Substitutions in a nanobody against an AsnC/Lrp ligand-binding domain protein

The target was a transcription regulator AsnC/Lrp ligand binding domain-containing protein from unclassified Chloroflexota.

Target sequence: MGLRAYFLVTLGDHMEQHKSIDMVRQLEEMPEVDFVDPVIGRRDMVIMVVAPVTVQATANKIRAREGIKDLEVLRVVSMLEHHHPSKREPVRVLVPSSV

Starting nanobody, numbered sequentially along the chain: QVQLQESGGGLVQPGGSLRLSCAASGFTVSRYIVGWFRQAPGKEREFVAASNWRWGLTNYADSVKGRFTISTDNAKNTVYLQMNSLNSGDTAVYYCAASQYYDGPDRPANEYDYWGQGTQVTVSS

Predicted structure:
Amino acid sequence: MGLRAYFLVTLGDHMEQHKSIDMVRQLEEMPEVDFVDPVIGRRDMVIMVVAPVTVQATANKIRAREGIKDLEVLRVVSMLEHHHPSKREPVRVLVPSSV
Amino acid sequence: QVQLQESGGGLVQPGGSLRLSCAASGFTVSRYIVGWFRQAPGKEREFVAASNWRWGLTNYADSVKGRFTISTDNAKNTVYLQMNSLNSGDTAVYYCAASQYYDGPDRPANEYDYWGQGTQVTVSS
Repeated sequence: MGLRAYFLVTLGDHMEQHKSIDMVRQLEEMPEVDFVDPVIGRRDMVIMVVAPVTVQATANKIRAREGIKDLEVLRVVSMLEHHHPSKREPVRVLVPSSV
Repeated sequence: QVQLQESGGGLVQPGGSLRLSCAASGFTVSRYIVGWFRQAPGKEREFVAASNWRWGLTNYADSVKGRFTISTDNAKNTVYLQMNSLNSGDTAVYYCAASQYYDGPDRPANEYDYWGQGTQVTVSS
């Protein structure tokens, strides 16, 4: 299990439409990428990433691709559910993730 | 400042064609939903067409499908509505509108954030 993050991506304003669509397909083929959602709004796509080493390394790899104007990292925070212990079990803790 | 300016309206005979333009400033049309609406006298403003250029999304009202075509020139930051086979039912003021949000086809007019001033299209009866 790798480190989870959402990447909010903006493509270049002049990037050709077919290159934008091809970018989605190419990103979906990356092993670090769980899924890519093309979106409409202030951003062009949302990428769910499971990073094998660091989130920053995966972000830099994607950021270096031609046509990426901007990439914002939203690191997923993992929350362990509190488990009712038998009389000897410790309380579950929240496990925040870092970038 | 976001601005939309329509042009290209006029008087045309039935069966004729017109191309409307919507020139935008203050935002990039390729990332937004850009739509066309029209309002005939005594009627509510109705949806005509909308597009998002980035992902190739287009939607048309049933009444204009096959006759009207929406297109985009990103270099000019302009959206066009090519209107062919015009009839008297197409007589209206045509408005360009833009939004960052997409809720599917025939999106209600009250969900668009920015509007132009309109251009009159008249098809002689």

All structures and binding changes here were predicted by a computational model, not measured.

The first mutant changed tryptophan 55 to isoleucine and glycine 56 to aspartate in the nanobody's CDR2. Trp55 lay against target Ser20, Val24, Pro38 and Asp44 and hydrogen-bonded to the Val39 backbone, while Gly56 grazed target Gln17. The pair was predicted to destabilize the complex severely. No reliable pose emerged, perhaps because isoleucine lacks the indole's breadth and hydrogen-bond donor.

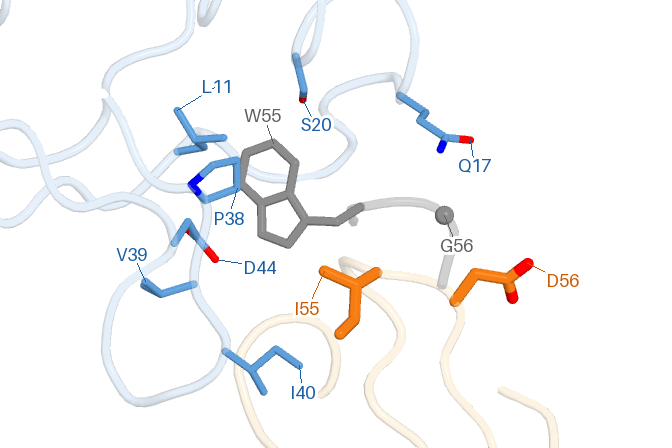
Tryptophan 55 to isoleucine and glycine 56 to aspartate near target Gln17, Ser20 and Pro38, with old side chains gray, new ones orange and target residues blue. Each close-up shows one of several predicted models, with close polar atoms joined by dashes; the text follows the consensus of the predictions, so the two can differ.

Next came arginine 54 to histidine and, in CDR3, glutamine 100 to aspartate. Arg54 touched target Leu11, formed a salt bridge with Asp44, and hydrogen-bonded to Ser20 and the Gly12 and Met15 backbones. Gln100 skimmed target Ile40 through Arg42. This mutant was predicted to be highly damaging and could not be placed confidently. Histidine is probably too short and too weakly charged to replace arginine.

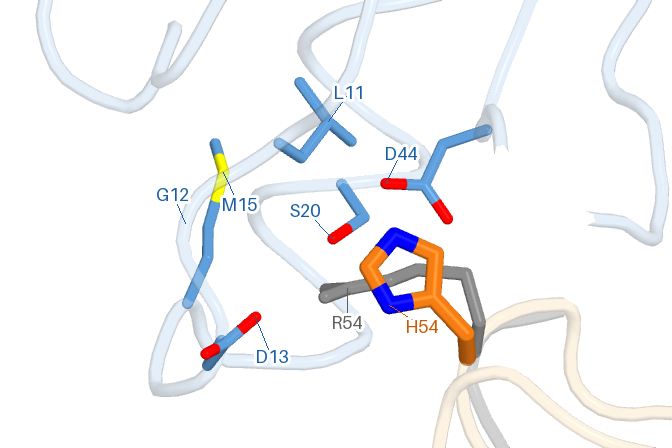
Arginine 54 to histidine, overlaid on the earlier pose, near target Gly12, Ser20 and Asp44.

Arginine 54 to asparagine was then paired with glycine 56 to aspartate, altering the partners of target Asp44 and Gln17. The prediction was strongly deleterious, again without a dependable pose. Removing a positive charge and adding a negative one plausibly suited this acidic patch poorly.

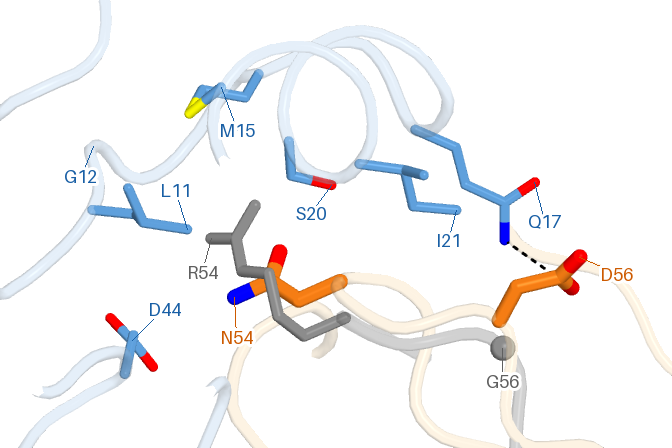
Arginine 54 to asparagine and glycine 56 to aspartate near target Gln17, Ser20 and Asp44.

Serine 30 to aspartate, in CDR1, came with glutamate 111 to alanine, in CDR3. Ser30 brushed target Asp13, and Glu111 had no lasting contact. The mutant was predicted to stabilize the complex and became the best design so far. Asp30 and framework Asn74 gained hydrogen bonds to target His14. These may have outweighed repulsion from target Asp13 and some lost Arg31 and Arg54 contacts, though Ala111 could also have contributed.

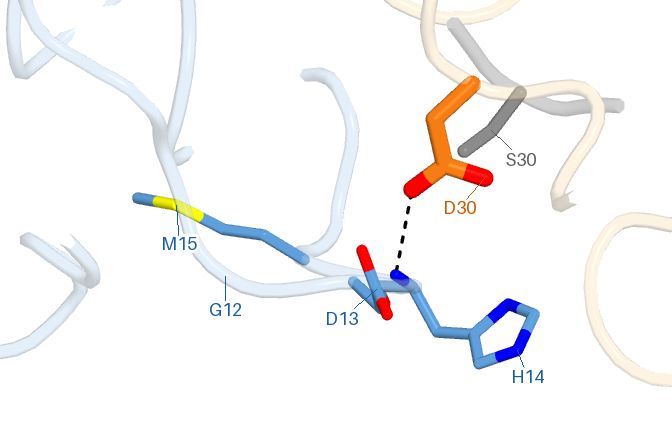
Serine 30 to aspartate beside target Asp13 and His14.

The following mutant combined threonine 28 to tyrosine, tryptophan 53 to leucine, arginine 54 to lysine and glutamine 100 to lysine. On the target, Thr28 touched Asp13 and His14, Trp53 covered Met15 through Gln17, Arg54 paired with Asp44, and Gln100 bonded to the Gly41 backbone. It was far inferior by the score. Without a trustworthy pose, no single substitution could be blamed.

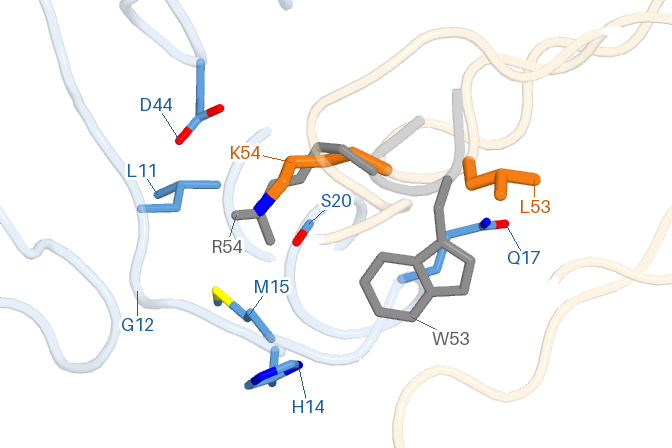
Arginine 54 to lysine and tryptophan 53 to leucine near target Met15, Gln17 and Asp44.

Aspartate 30 to serine was tried with tryptophan 53 to tyrosine. Asp30 bonded to the target's His14 backbone, and Trp53 rested on its Met15, Glu16 and Gln17. The combination was predicted to be beneficial, and both were kept. Ser30 bonded to the target's Asp13 backbone and Tyr53 added a bond to its Gln17 backbone, while Asn74 released target His14. Relieved repulsion and the tyrosine's extra bond may both have helped.

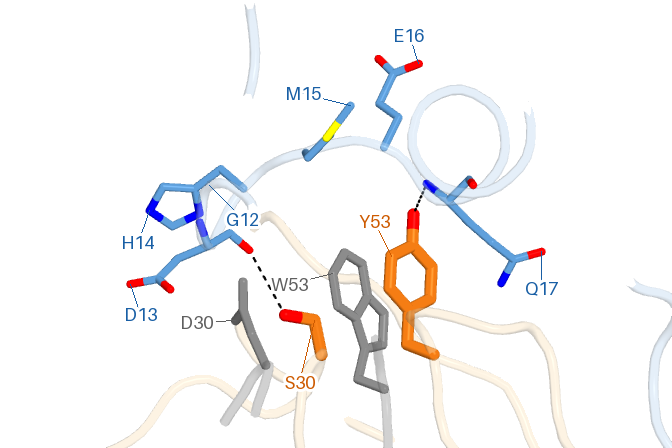
Tryptophan 53 to tyrosine and aspartate 30 to serine near target Asp13, His14 and Gln17.

Asparagine 52 to tyrosine, glycine 56 to valine, leucine 57 to phenylalanine and tyrosine 102 to glutamate were introduced together. Asn52 and Tyr102 leaned on target Ile40, Leu57 just reached it, and Gly56 grazed target Gln17. The set was predicted to be very damaging and gave no credible pose. Three enlargements in CDR2 may have crowded the loop.

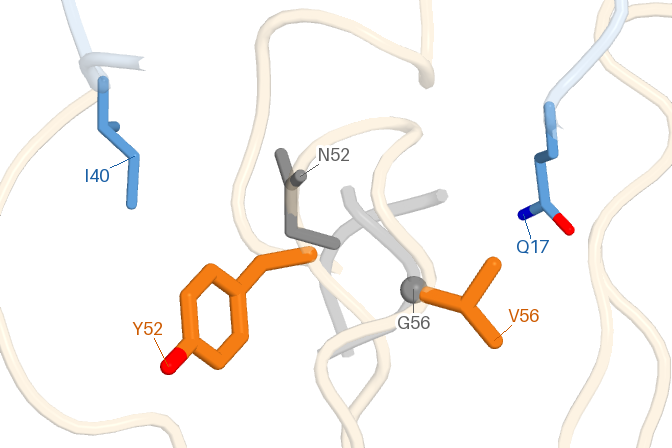
Asparagine 52 to tyrosine and glycine 56 to valine near target Gln17 and Ile40.

Serine 99 to arginine and tyrosine 101 to glutamate changed two CDR3 residues with no persistent target contact. The mutant was inferior by the score. Arg99 found no partner, while Glu101 settled against target Ile40 and Tyr102 left it, possibly a poor exchange at a hydrophobic side chain.

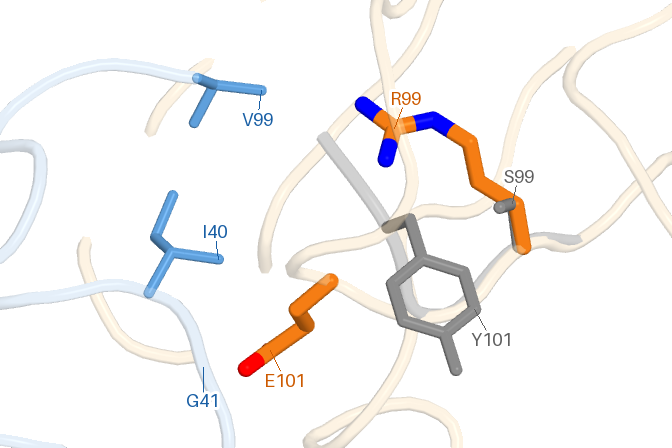
Tyrosine 101 to glutamate and serine 99 to arginine near target Ile40 and Gly41, with the old binder overlaid on the new pose.

Arginine 54 to lysine was combined with glycine 56 to alanine, at the residues facing target Asp44 and Gln17. This was predicted to destabilize the complex. Ala56 packed against target Gln17. Lys54 kept the salt bridge but lost the hydrogen bonds to target Gly12, Met15 and Ser20, suggesting that charge alone cannot replace arginine's branched set of donors.

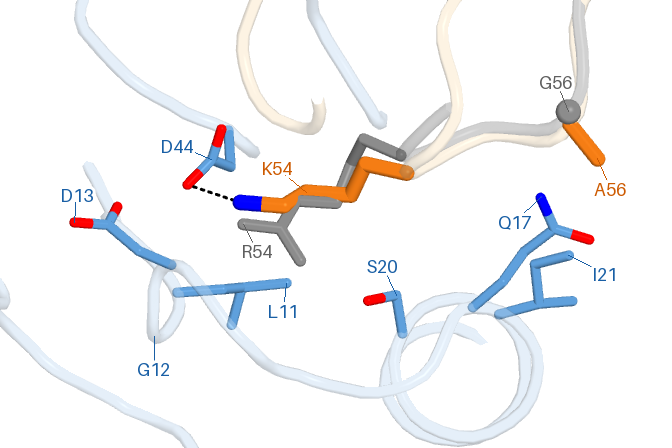
Arginine 54 to lysine and glycine 56 to alanine near target Gly12, Gln17, Ser20 and Asp44.

Another mutant carried threonine 28 to serine, asparagine 52 to phenylalanine, tyrosine 101 to glutamate and alanine 109 to proline. Thr28 touched target Asp13 and Asn52 target Ile40, while the other two made no regular contact. It was predicted to be advantageous, and all four were carried forward. Ser28 and Phe52 kept the same partners, Glu101 only brushed target Ile40, and Pro109 stayed clear. A ring may suit isoleucine better than an amide does, but the contacts did not single out a cause.

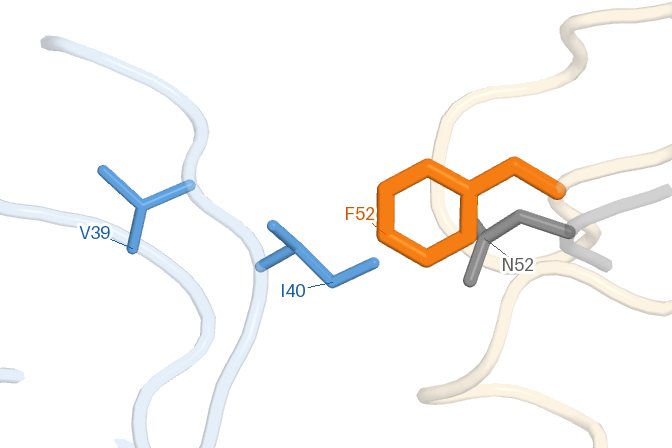
Asparagine 52 to phenylalanine beside target Val39 and Ile40.

Phenylalanine 52 to glutamate came with leucine 57 to arginine. Phe52 lay on target Ile40, and Leu57 now had no steady partner. The predicted effect was deleterious. Arg57 found no partner either, and Arg31 traded its bond to target Leu11 for others. Glu52 still met target Ile40, where a carboxylate was probably a poor match.

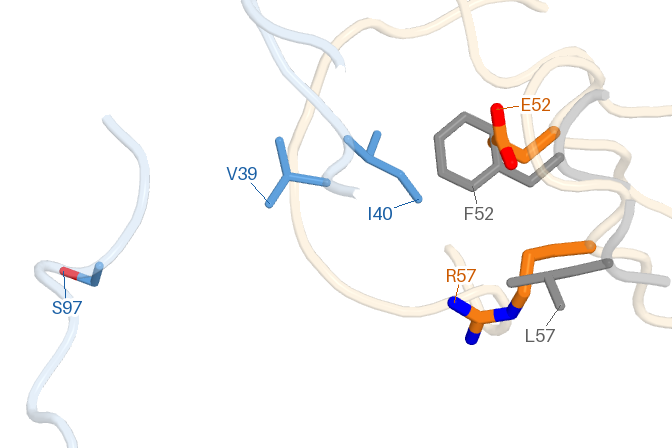
Phenylalanine 52 to glutamate and leucine 57 to arginine, shown with target Val39 and Ile40.

Phenylalanine 52 to tyrosine and tyrosine 102 to glycine altered two rings resting on target Ile40. Superior by the score, this mutant became the best design so far. Gly102 scarcely reached the isoleucine, but Tyr52 stayed on it and bonded to the target's Gly41 backbone, which Gln100 released. The hydroxyl seemingly added a polar anchor without sacrificing packing.

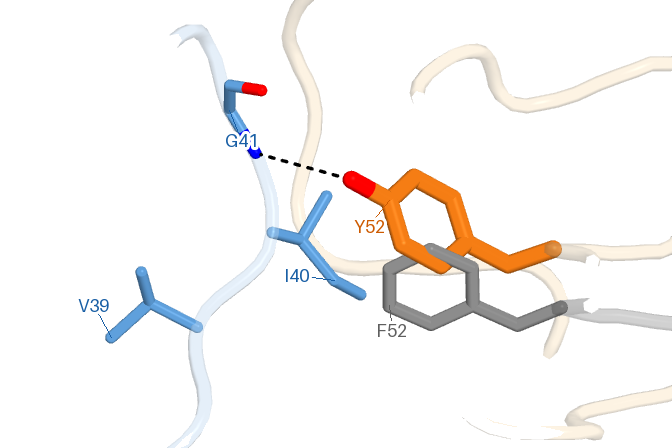
Phenylalanine 52 to tyrosine beside target Ile40 and Gly41.

Serine 30 to lysine was paired with aspartate 103 to tyrosine. Ser30 bonded to the target's Asp13 backbone, and Asp103 skimmed its Ile40. The pair was predicted to destabilize the complex greatly. Lys30 kept the bond and Tyr103 made no stable contact, but Ser28 and Arg31 lost packing against the target. The longer side chain may have unsettled CDR1.

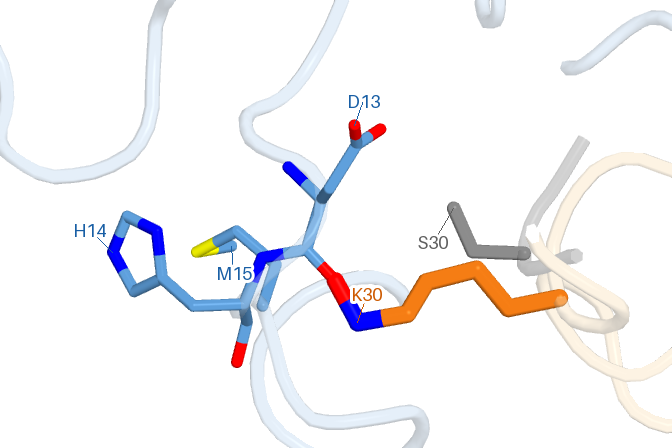
Serine 30 to lysine beside target Asp13 and His14.

Tyrosine 52 to phenylalanine, at the residue engaging target Ile40 and Gly41, accompanied serine 99 to arginine, at one touching nothing consistently. This was predicted to be damaging. Phe52 lost the bond to target Gly41, although Gln100 regained one, and Arg99 barely reached target Ile40. That fitted a useful role for the hydroxyl, but Arg99 had also appeared in an earlier inferior mutant.

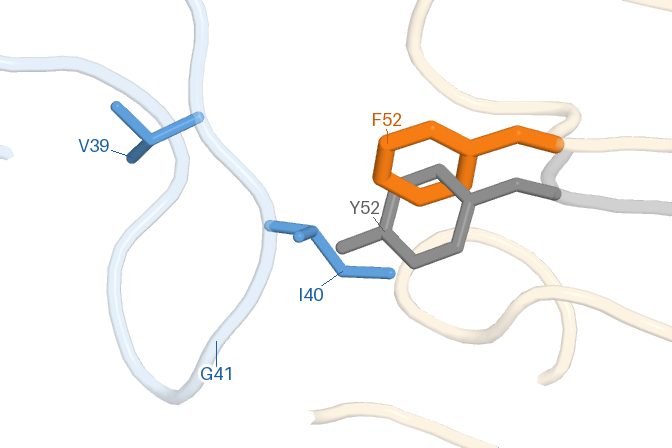
Tyrosine 52 to phenylalanine beside target Ile40 and Gly41.

Serine 30 to tryptophan and glycine 56 to alanine replaced small residues next to target Asp13 and Gln17. The mutant was much inferior by the score. Ala56 pressed on target Gln17, and Trp30 covered target Gly12 and Asp13 without the backbone bond. Arg31 lost its salt bridge to that aspartate, again suggesting that bulk at position 30 disturbs its neighbors.

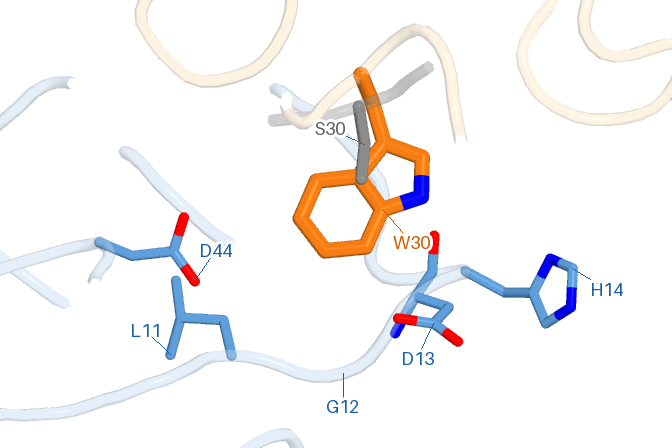
Serine 30 to tryptophan near target Gly12, Asp13 and Asp44.

Arginine 31 to lysine, tyrosine 52 to phenylalanine, serine 99 to threonine and glutamate 101 to tyrosine came next. Arg31 bridged target Asp13 and Asp44, bonded to the Leu11 backbone and lay along Gly41 through Asp44. Tyr52 engaged target Ile40 and Gly41, Ser99 was free, and Glu101 by now formed a salt bridge with target Arg42. The prediction was deleterious. Lys31 kept the polar contacts but not that stretch of packing, Phe52 lost its hydrogen bond, and Tyr101 merely grazed target Arg42. Any of these losses could have mattered.

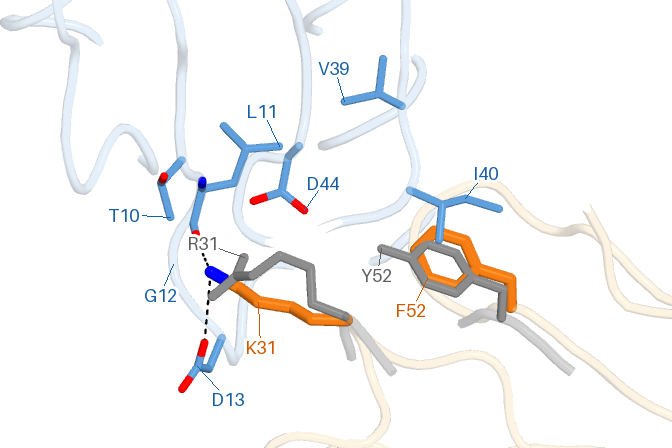
Arginine 31 to lysine and tyrosine 52 to phenylalanine near target Asp13, Ile40 and Asp44.

Serine 28 to glutamine, serine 30 to arginine, arginine 31 to lysine and aspartate 103 to histidine were made together. The first three residues all contacted target Asp13, Arg31 also held target Asp44, and Asp103 brushed target Ile40. The mutant was predicted to be severely damaging. The pose shifted, Gln28 and His103 touched little or nothing, and Arg30 and Lys31 both paired with target Asp13. The added salt bridge apparently could not offset Lys31 losing target Leu11 and Asp44.

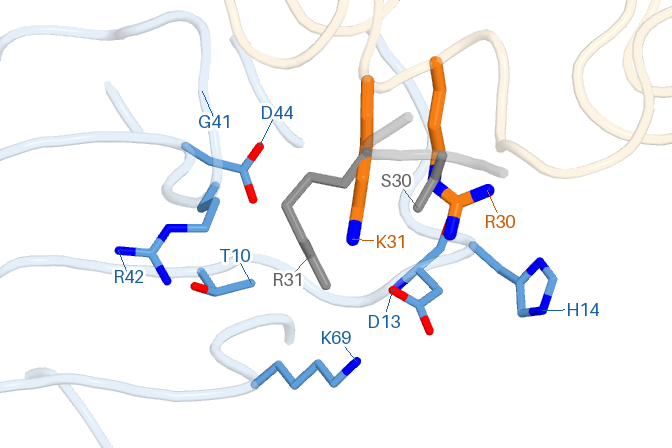
Arginine 31 to lysine and serine 30 to arginine near target Asp13, Arg42 and Asp44.

The best design overall was the mutant that introduced Tyr52 with Gly102, also retaining Ser28, Tyr53, Glu101, Pro109 and Ala111. It was far superior to the start by the score, with a confidently predicted interface.

Final sequence: QVQLQESGGGLVQPGGSLRLSCAASGFSVSRYIVGWFRQAPGKEREFVAASYYRWGLTNYADSVKGRFTISTDNAKNTVYLQMNSLNSGDTAVYYCAASQEGDGPDRPPNAYDYWGQGTQVTVSS

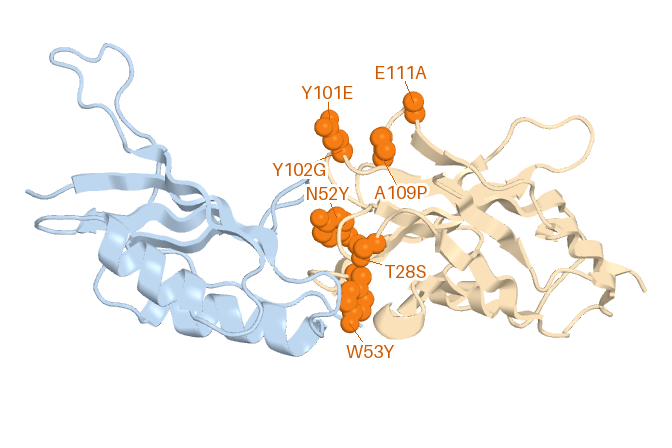
The final complex, with the target pale blue, the binder pale orange and side chains that differ from the start as orange spheres.

For this target, the predictions favored arginines at binder positions 31 and 54, serving target Asp13, Asp44 and the nearby backbone. They favored aromatics in CDR2: Tyr52 joining Ile33 on target Ile40 and bonding to Gly41, Tyr53 at target Gln17, and Trp55 spanning target Ser20, Ile21, Val24 and Pro38. Small residues suited binder positions 28 and 30, and Glu101 complemented target Arg42. The predictions disfavored replacing either arginine, even with lysine, as well as bulk at position 30, a carboxylate at 52, and each replacement tried for Gly56. Because substitutions always came in groups, these preferences remained inferences.